# Designing a minibinder against a DUF192 protein

Our target was a DUF192 domain-containing protein from Eubacteriales.

Target sequence: MDTADGGEYMILVNKSTGSVIADQVEVAESFARRLRGLMGRGSFPEGSALVLEPCRQVHTFFMRFPIDVIFVNGRGAVLHVMTDVPPRRISPYVRGAQKVVELPAGTLIATDLGKDHILQLIEREG

Starting binder: QKRYKKLAKEFLKAASKEEDEEEREKAREIYKKILKIVKKIKKKEDKEEIEEDIEEILEELLEFEDAELAIILYQILISYLEDYLNQ

A model of the two together, with the target as the first chain:
């Protein structure tokens, strides 16, 4: 797993509800990593997330599985949510988005995630 | 406002400054492929064929090293596809 040395253990939390959304978070900041996203991967396990930053629009070409997608602004506020997005799709361009969170499909189905909830990346003690 | 017109101008300017002839030519080839996709969409050609063309371009962009041209080409592609999906 390609994890940055300074942020090797990140957790994604819904600060508005206190729930943990993902505890195996990757952050993609370079253009190549943001473009690649999850392309070519065979699986995306429960508890995983890929955070694309900066990002306002995503695609699912070359994907082998569906995903859930959250668009957030610079403060982590949820602007738009897409669930069970199949491969070979392109999302809308979400104005105001600064980050996009990609999650295994089904992650959000059991959550209370709502518009304007605040998401936060927290560094785990390790 | 149509983002792809502004991006096309930015692409042409960036391509003219690229000193590596091989990189410059590869970028122009990709740009031509993007324009062909736009024509196929306007002619309502087969959706699966258009999606395969999109995948080819994305793969080619990943093979670009850290070139500014790859970023601009990606933005051009996405802006056209967003416009198509919103019709």
């Amino acid at each position: 797993m390609d994890t940055a040395d300074g942020g090797e253990y990140m957790i994604l939390v819904n600060k508005s509800t206190g729930s943990v959304i993902a505890d195996q978070v990757e952050v993609a900041e370079s253009f190549a990593r943001r473009l690649r996203g999850l392309m070519g991967r065979g699986s995306f396990p429960e508890g995983s997330a890929l955070v694309l930053e900066p990002c306002r629009q995503v695609h699912t070409f070359f994907m082998r599985f569906p995903i859930d997608v959250i668009f957030v602004n610079g403060r982590g506020a949820v602007l738009h949510v897409m669930t069970d997005v199949p491969p070979r799709r392109i999302s809308p361009y979400v104005r105001g988005a600064q980050k996009v969170v990609e999650l295994p499909a089904g992650t959000l189905i059991a959550t209370d995630l709502g518009k304007d909830h605040i998401l936060q990346l927290i560094e785990r003690e390790g | 406002q149509k983002r792809y017109k502004k991006l096309a101008k930015e692409f042409l300017k960036a391509a003219s400054k690229e000193e590596d002839e091989e990189e410059r030519e590869k970028a122009r080839e990709i740009y031509k492929k993007i324009l062909k996709i736009v024509k196929k969409i306007k002619k309502k050609e087969d959706k699966e064929e258009i999606e395969e063309d999109i995948e080819e371009i994305l793969e080619e962009l990943l093979e670009f090293e850290d070139a500014e041209l790859a970023i601009i080409l990606y933005q051009i592609l996405i802006s056209y596809l967003e416009d198509y999906l919103n019709q």

Every structure and outcome here was predicted by computer, and none was tested experimentally.

## Round 1: I78F

We began with I78F, in a binder with no reliable pose and so no contacts to assign. Predicted affinity diminished. The variant also lacked a dependable pose, leaving the drop unexplained.

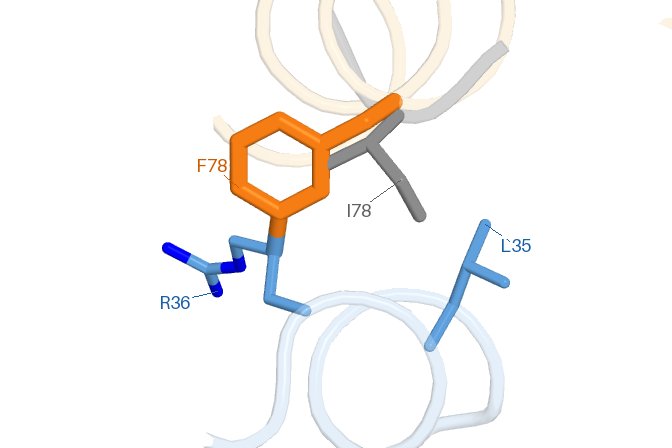
I78F near target L35 and R36, old binder overlaid on the new pose, with the old side chain gray, the new orange and target residues blue. Dashes in these pictures mark polar contacts in a single prediction; the text goes by what most predictions agree on, which may be fewer bonds.

## Round 2: R3S and L62N

Next came R3S in helix 1 and L62N in helix 3, both without known contacts. The binder bearing them was predicted to underperform the incumbent, still our starting design. Its placement remained too uncertain to interpret.

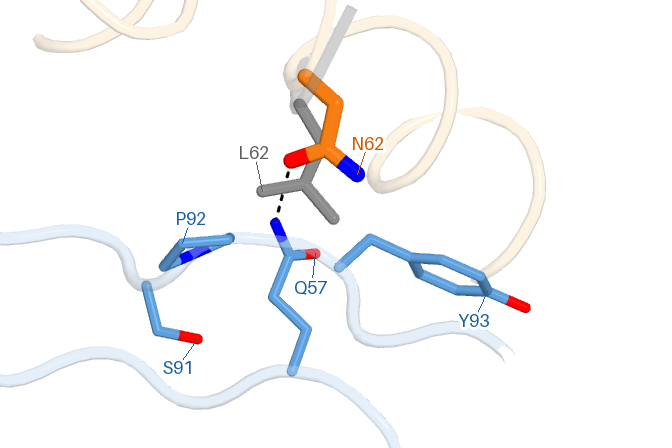
L62N near target Q57, S91, P92 and Y93, old binder overlaid on the new pose.

## Round 3: E59L and E82G

E59L and E82G replaced glutamates in helices 3 and 4, again without known partners. With these introduced, predicted affinity rose sharply, giving us a new incumbent.

A credible pose appeared: binder L59 lay against target F62, while G82 grazed target Q57, I90 and S91. Leucine suits an aromatic neighbor, and glycine may have made room, but we could not apportion the credit.

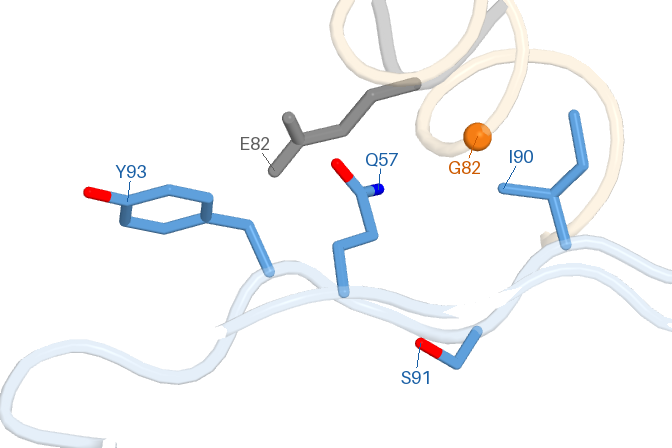
E82G beside target Q57, I90, S91 and Y93.

## Round 4: A70L and L85D

In helix 4, binder A70 touched target F31, and L85 touched target I90. Introduce A70L and L85D, and what we got was a steep decline in predicted binding. The pose became unreliable. Crowding at 70, or charge against a nonpolar partner at 85, could have been responsible.

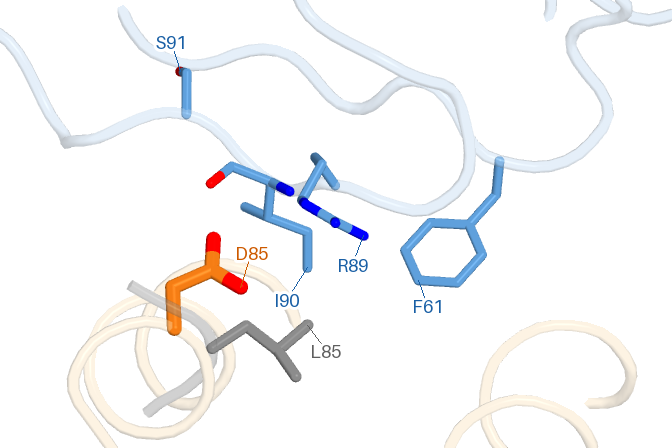
L85D near target F61, R89, I90 and S91, overlaid on the earlier pose.

## Round 5: E55Y and L61A

Now consider E55Y with L61A. Binder E55 contacted target F61 and F62 and salt-bridged to target R88; binder L61 brushed target F31 and L35. The modelled effect on engagement was a large reduction.

No trustworthy pose remained. Tyrosine removed a complementary charge and alanine removed nonpolar bulk, and either might have mattered.

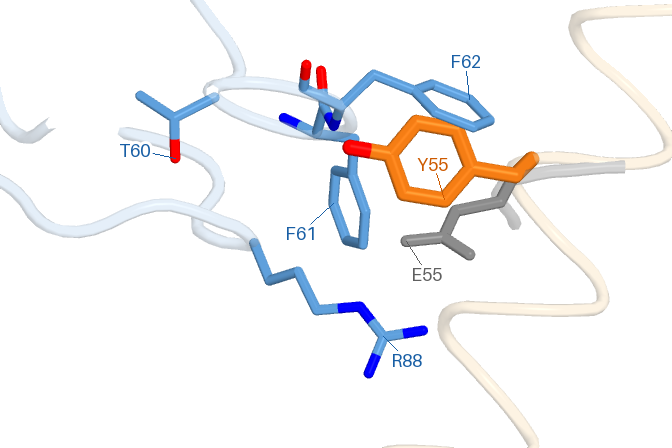
E55Y near target T60, F61, F62 and R88, overlaid on the earlier pose.

## Round 6: I71E

I71E changed a helix 4 isoleucine that rested against target F31. The predicted verdict was an improvement, and this became the incumbent.

Glutamate kept that contact and added a salt bridge to target R34. Its methylenes apparently served the ring while its carboxylate served the arginine.

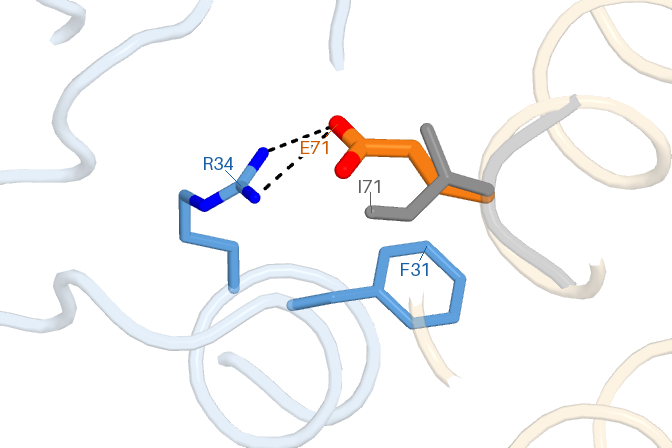
I71E with target F31 and R34.

## Round 7: E55D and L61M

E55D shortened the acid touching target F61, F62 and R88, while L61M replaced the leucine skimming target F31 and L35. Predicted affinity diminished greatly.

Binder D55 kept the salt bridge and target F62 but lost target F61; M61 grazed only target L35. Charge alone seemed insufficient, though methionine may have shared the blame.

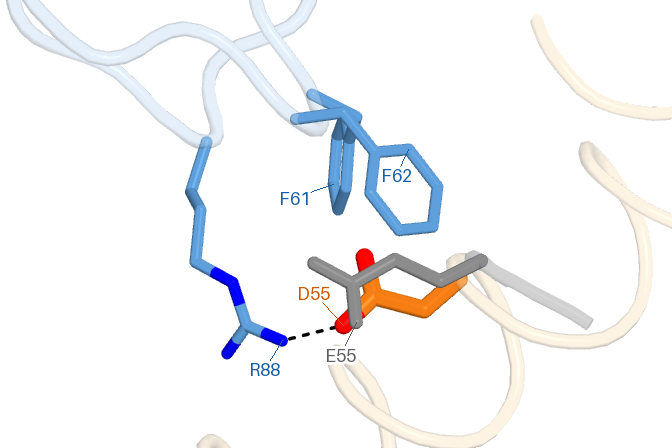
E55D with target F61, F62 and R88.

## Round 8: L58V

L58V shortened a helix 3 residue that leaned on target F61. This binder was predicted to underperform the incumbent.

Valine met target L35, M39 and F62 instead. Leucine's reach to that F61 may have been worth more, and valine also favors helices less.

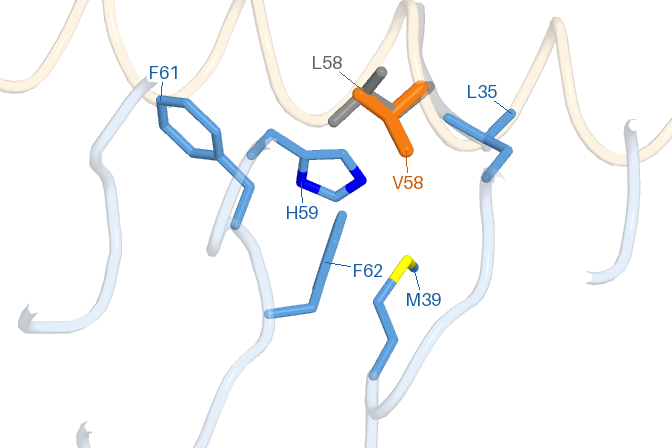
L58V among target L35, M39, H59, F61 and F62.

## Round 9: E71Y

E71Y replaced the glutamate engaging target F31 and R34. With tyrosine introduced, computed affinity fell steeply.

The F31 contact survived, but the salt bridge vanished, and binder L62 lost target A32. An aromatic ring apparently could not compensate for the missing charge.

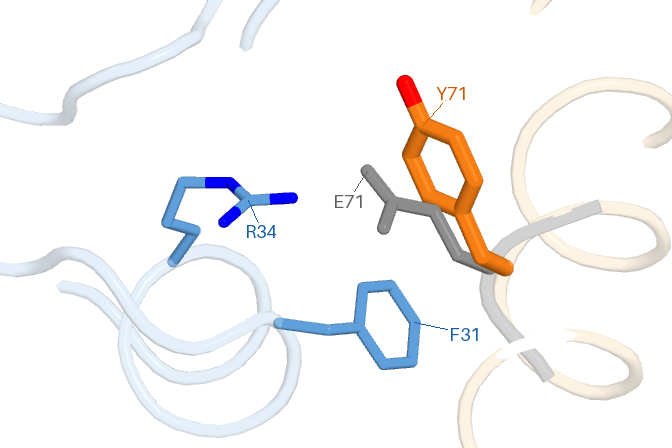
E71Y with target F31 and R34.

## Round 10: E52K and Y74I

Binder E52 only brushed target R88, whereas Y74 nestled against target F31, L35 and H59. Make substitutions E52K and Y74I, and the prediction was a large decline in binding.

The pose was no longer credible. Lysine might have repelled the arginine, or isoleucine might have underfilled tyrosine's space.

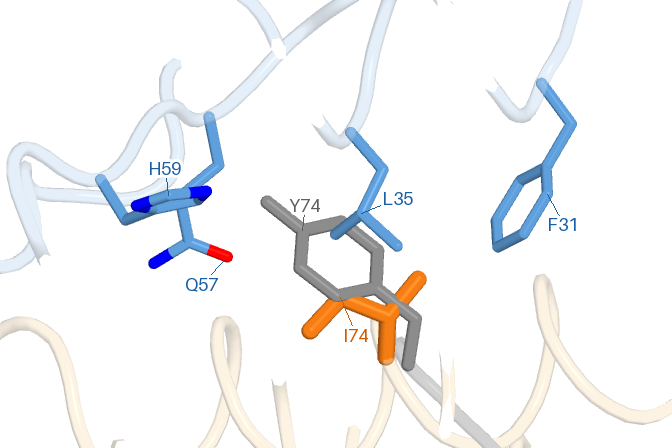
Y74I near target F31, L35, Q57 and H59.

## Round 11: L58A and L62N

L58A and L62N replaced the binder leucines that met, respectively, target F61 and target A32, L35, R36 and M39. Modelled engagement was greatly reduced.

The binder found no convincing placement. Together, these substitutions probably stripped too much nonpolar surface from helix 3.

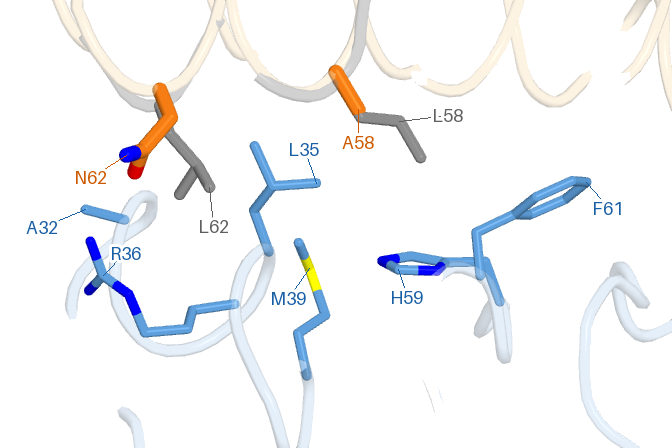
L58A and L62N near target A32, L35, R36, M39, H59 and F61, overlaid on the earlier pose.

## Round 12: E55I

E55I changed only the glutamate spanning target F61, F62 and R88. The affinity forecast was a decline from the incumbent.

Isoleucine kept both rings, and binder L58 gained target L35, but the salt bridge disappeared. Taken with aspartate and tyrosine, this suggested that position 55 needed both charge and reach.

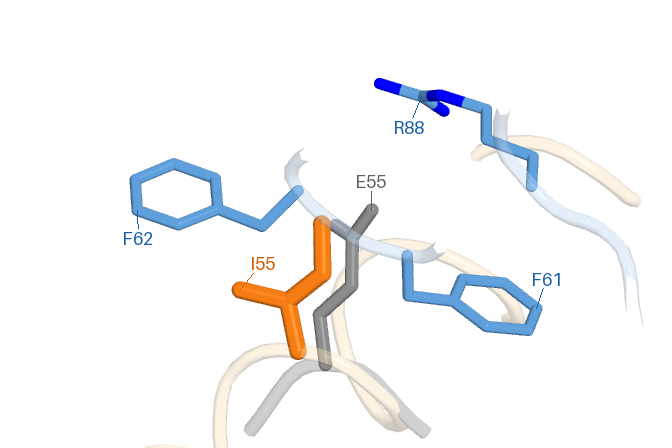
E55I with target F61, F62 and R88.

## Round 13: I78L

I78L rearranged a helix 4 side chain that contacted target Q57 and I90. Predicted affinity improved, and we carried the substitution forward.

Leucine kept both partners and added a backbone hydrogen bond to target Q57, although binder L62 lost target M39. Moving the branch away from the backbone may have seated the helix better. The earlier phenylalanine, tried without a reliable pose, offered little comparison.

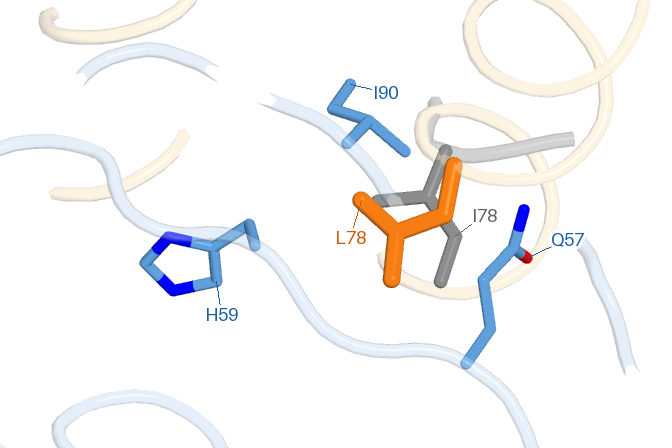
I78L with target Q57, H59 and I90.

## Round 14: A70V

A70V enlarged the binder alanine facing target F31. The variant was expected to bind less well than the incumbent.

Valine touched the same ring, so the contacts did not explain this. Together with the earlier leucine variant, it hinted at limited room.

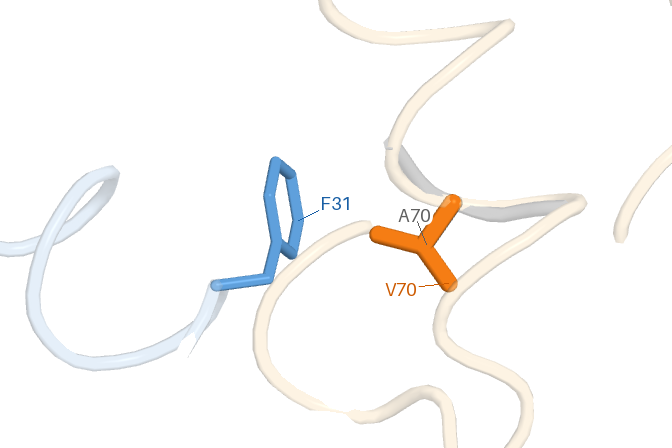
A70V beside target F31.

## Round 15: L59I and L62F

L59I and L62F altered the binder leucines touching, respectively, target F62 and target A32, L35 and R36. With both introduced, predicted affinity fell.

Binder I59 kept its partner, while binder F62 lost target A32. The rigid ring may have fitted poorly, though isoleucine's branching could also have contributed.

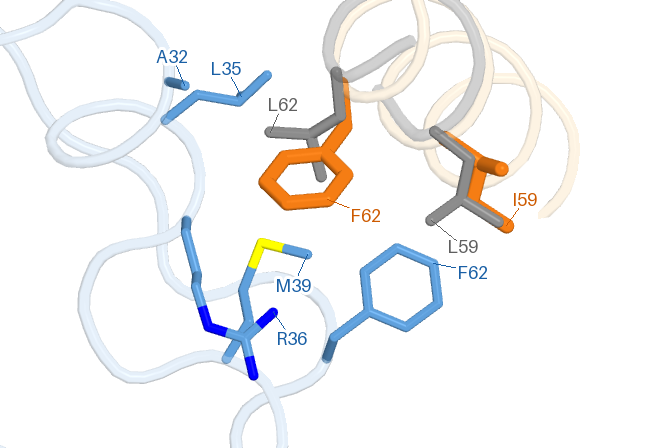
L59I and L62F near target A32, L35, R36, M39 and F62.

## Round 16: E71Q

Binder E71 still paired with target F31 and R34. Swap in its neutral amide, E71Q, and we got a decline in modelled binding.

Glutamine kept the ring contact and hydrogen-bonded to the arginine, while binder L81 lost target I90. Like isoleucine and tyrosine, it pointed to the value of charge here.

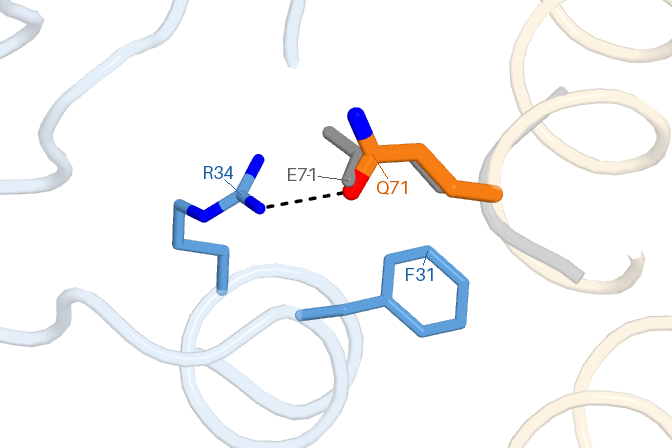
E71Q with target F31 and R34.

## Round 17: E51L and L81M

Then came E51L with L81M. Binder E51 lay against target F61 and R88, salt-bridging the latter, and L81 contacted target I90. Predicted engagement improved, making this pair part of the incumbent.

Binder L51 kept both neighbors, and E48 took over the salt bridge. Binder M81 only grazed target I90, but N86 gained a hydrogen bond to that residue's backbone, while L78 lost its bond to target Q57. Leucine may have suited the ring better with another acid covering the arginine, though neither substitution was tested alone.

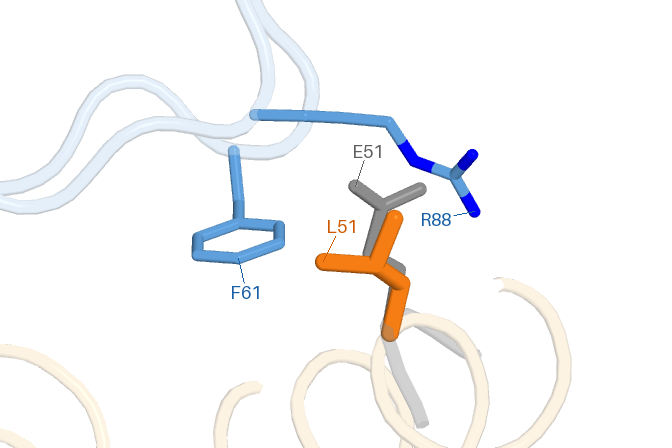
E51L with target F61 and R88.

## Round 18: Y74H

Y74H put a smaller ring in place of the tyrosine touching target F31, L35 and H59. The computed affinity marked a decline from the incumbent.

Histidine lost target H59, and binder L62 lost target A32, although L58 gained target F62 and L78 gained target H59. As with isoleucine, the smaller side chain probably filled the site less well.

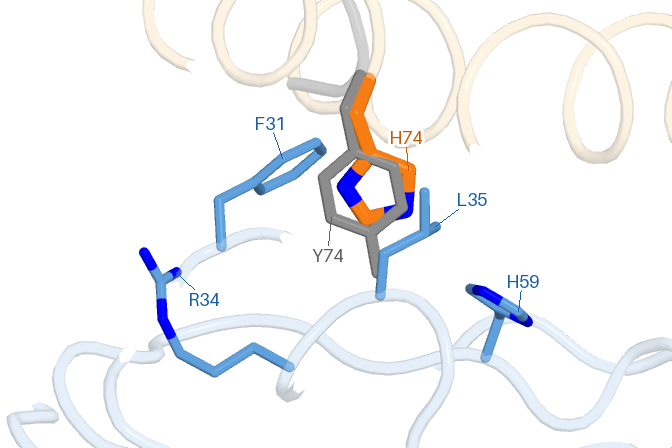
Y74H among target F31, R34, L35 and H59.

## What this target wants

The best design came from round 17, carrying E51L, E59L, I71E, I78L, L81M and E82G. It had a confidently modelled interface and was predicted to bind far better than the start.

Final binder: QKRYKKLAKEFLKAASKEEDEEEREKAREIYKKILKIVKKIKKKEDKEEILEDIEEILLELLEFEDAELAEILYQILLSYMGDYLNQ

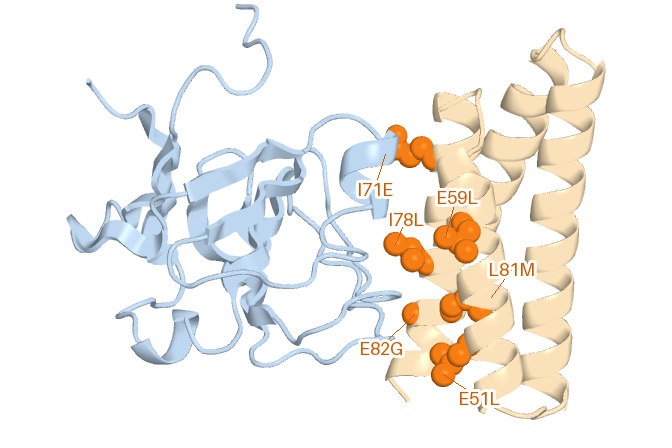
The final complex, target pale blue and binder pale orange, with side chains that differ from the start as orange spheres.

The predictions favored a largely nonpolar face on binder helices 3 and 4. Binder L51, I54, L58, L59 and L85 gathered around target F61 and F62, while L62 covered target A32, L35 and R36. They favored a small alanine at 70 and a full-sized tyrosine at 74 against target F31, and leucine at 78 against target Q57 and I90.

They also favored glutamates that reached both a ring and an arginine: binder E55 for target F61, F62 and R88, and E71 for target F31 and R34. Binder E48 joined in at R88. Leucine at 59 and glycine at 82 earned their places only as a pair, as did leucine at 51 and methionine at 81.

What should we avoid? The predictions argued against neutralizing binder 55 or 71, enlarging 70, and shrinking 58 or 74. Less certainly, since these changes came in pairs, they discouraged shortening 55 and putting polar side chains at 62 or 85.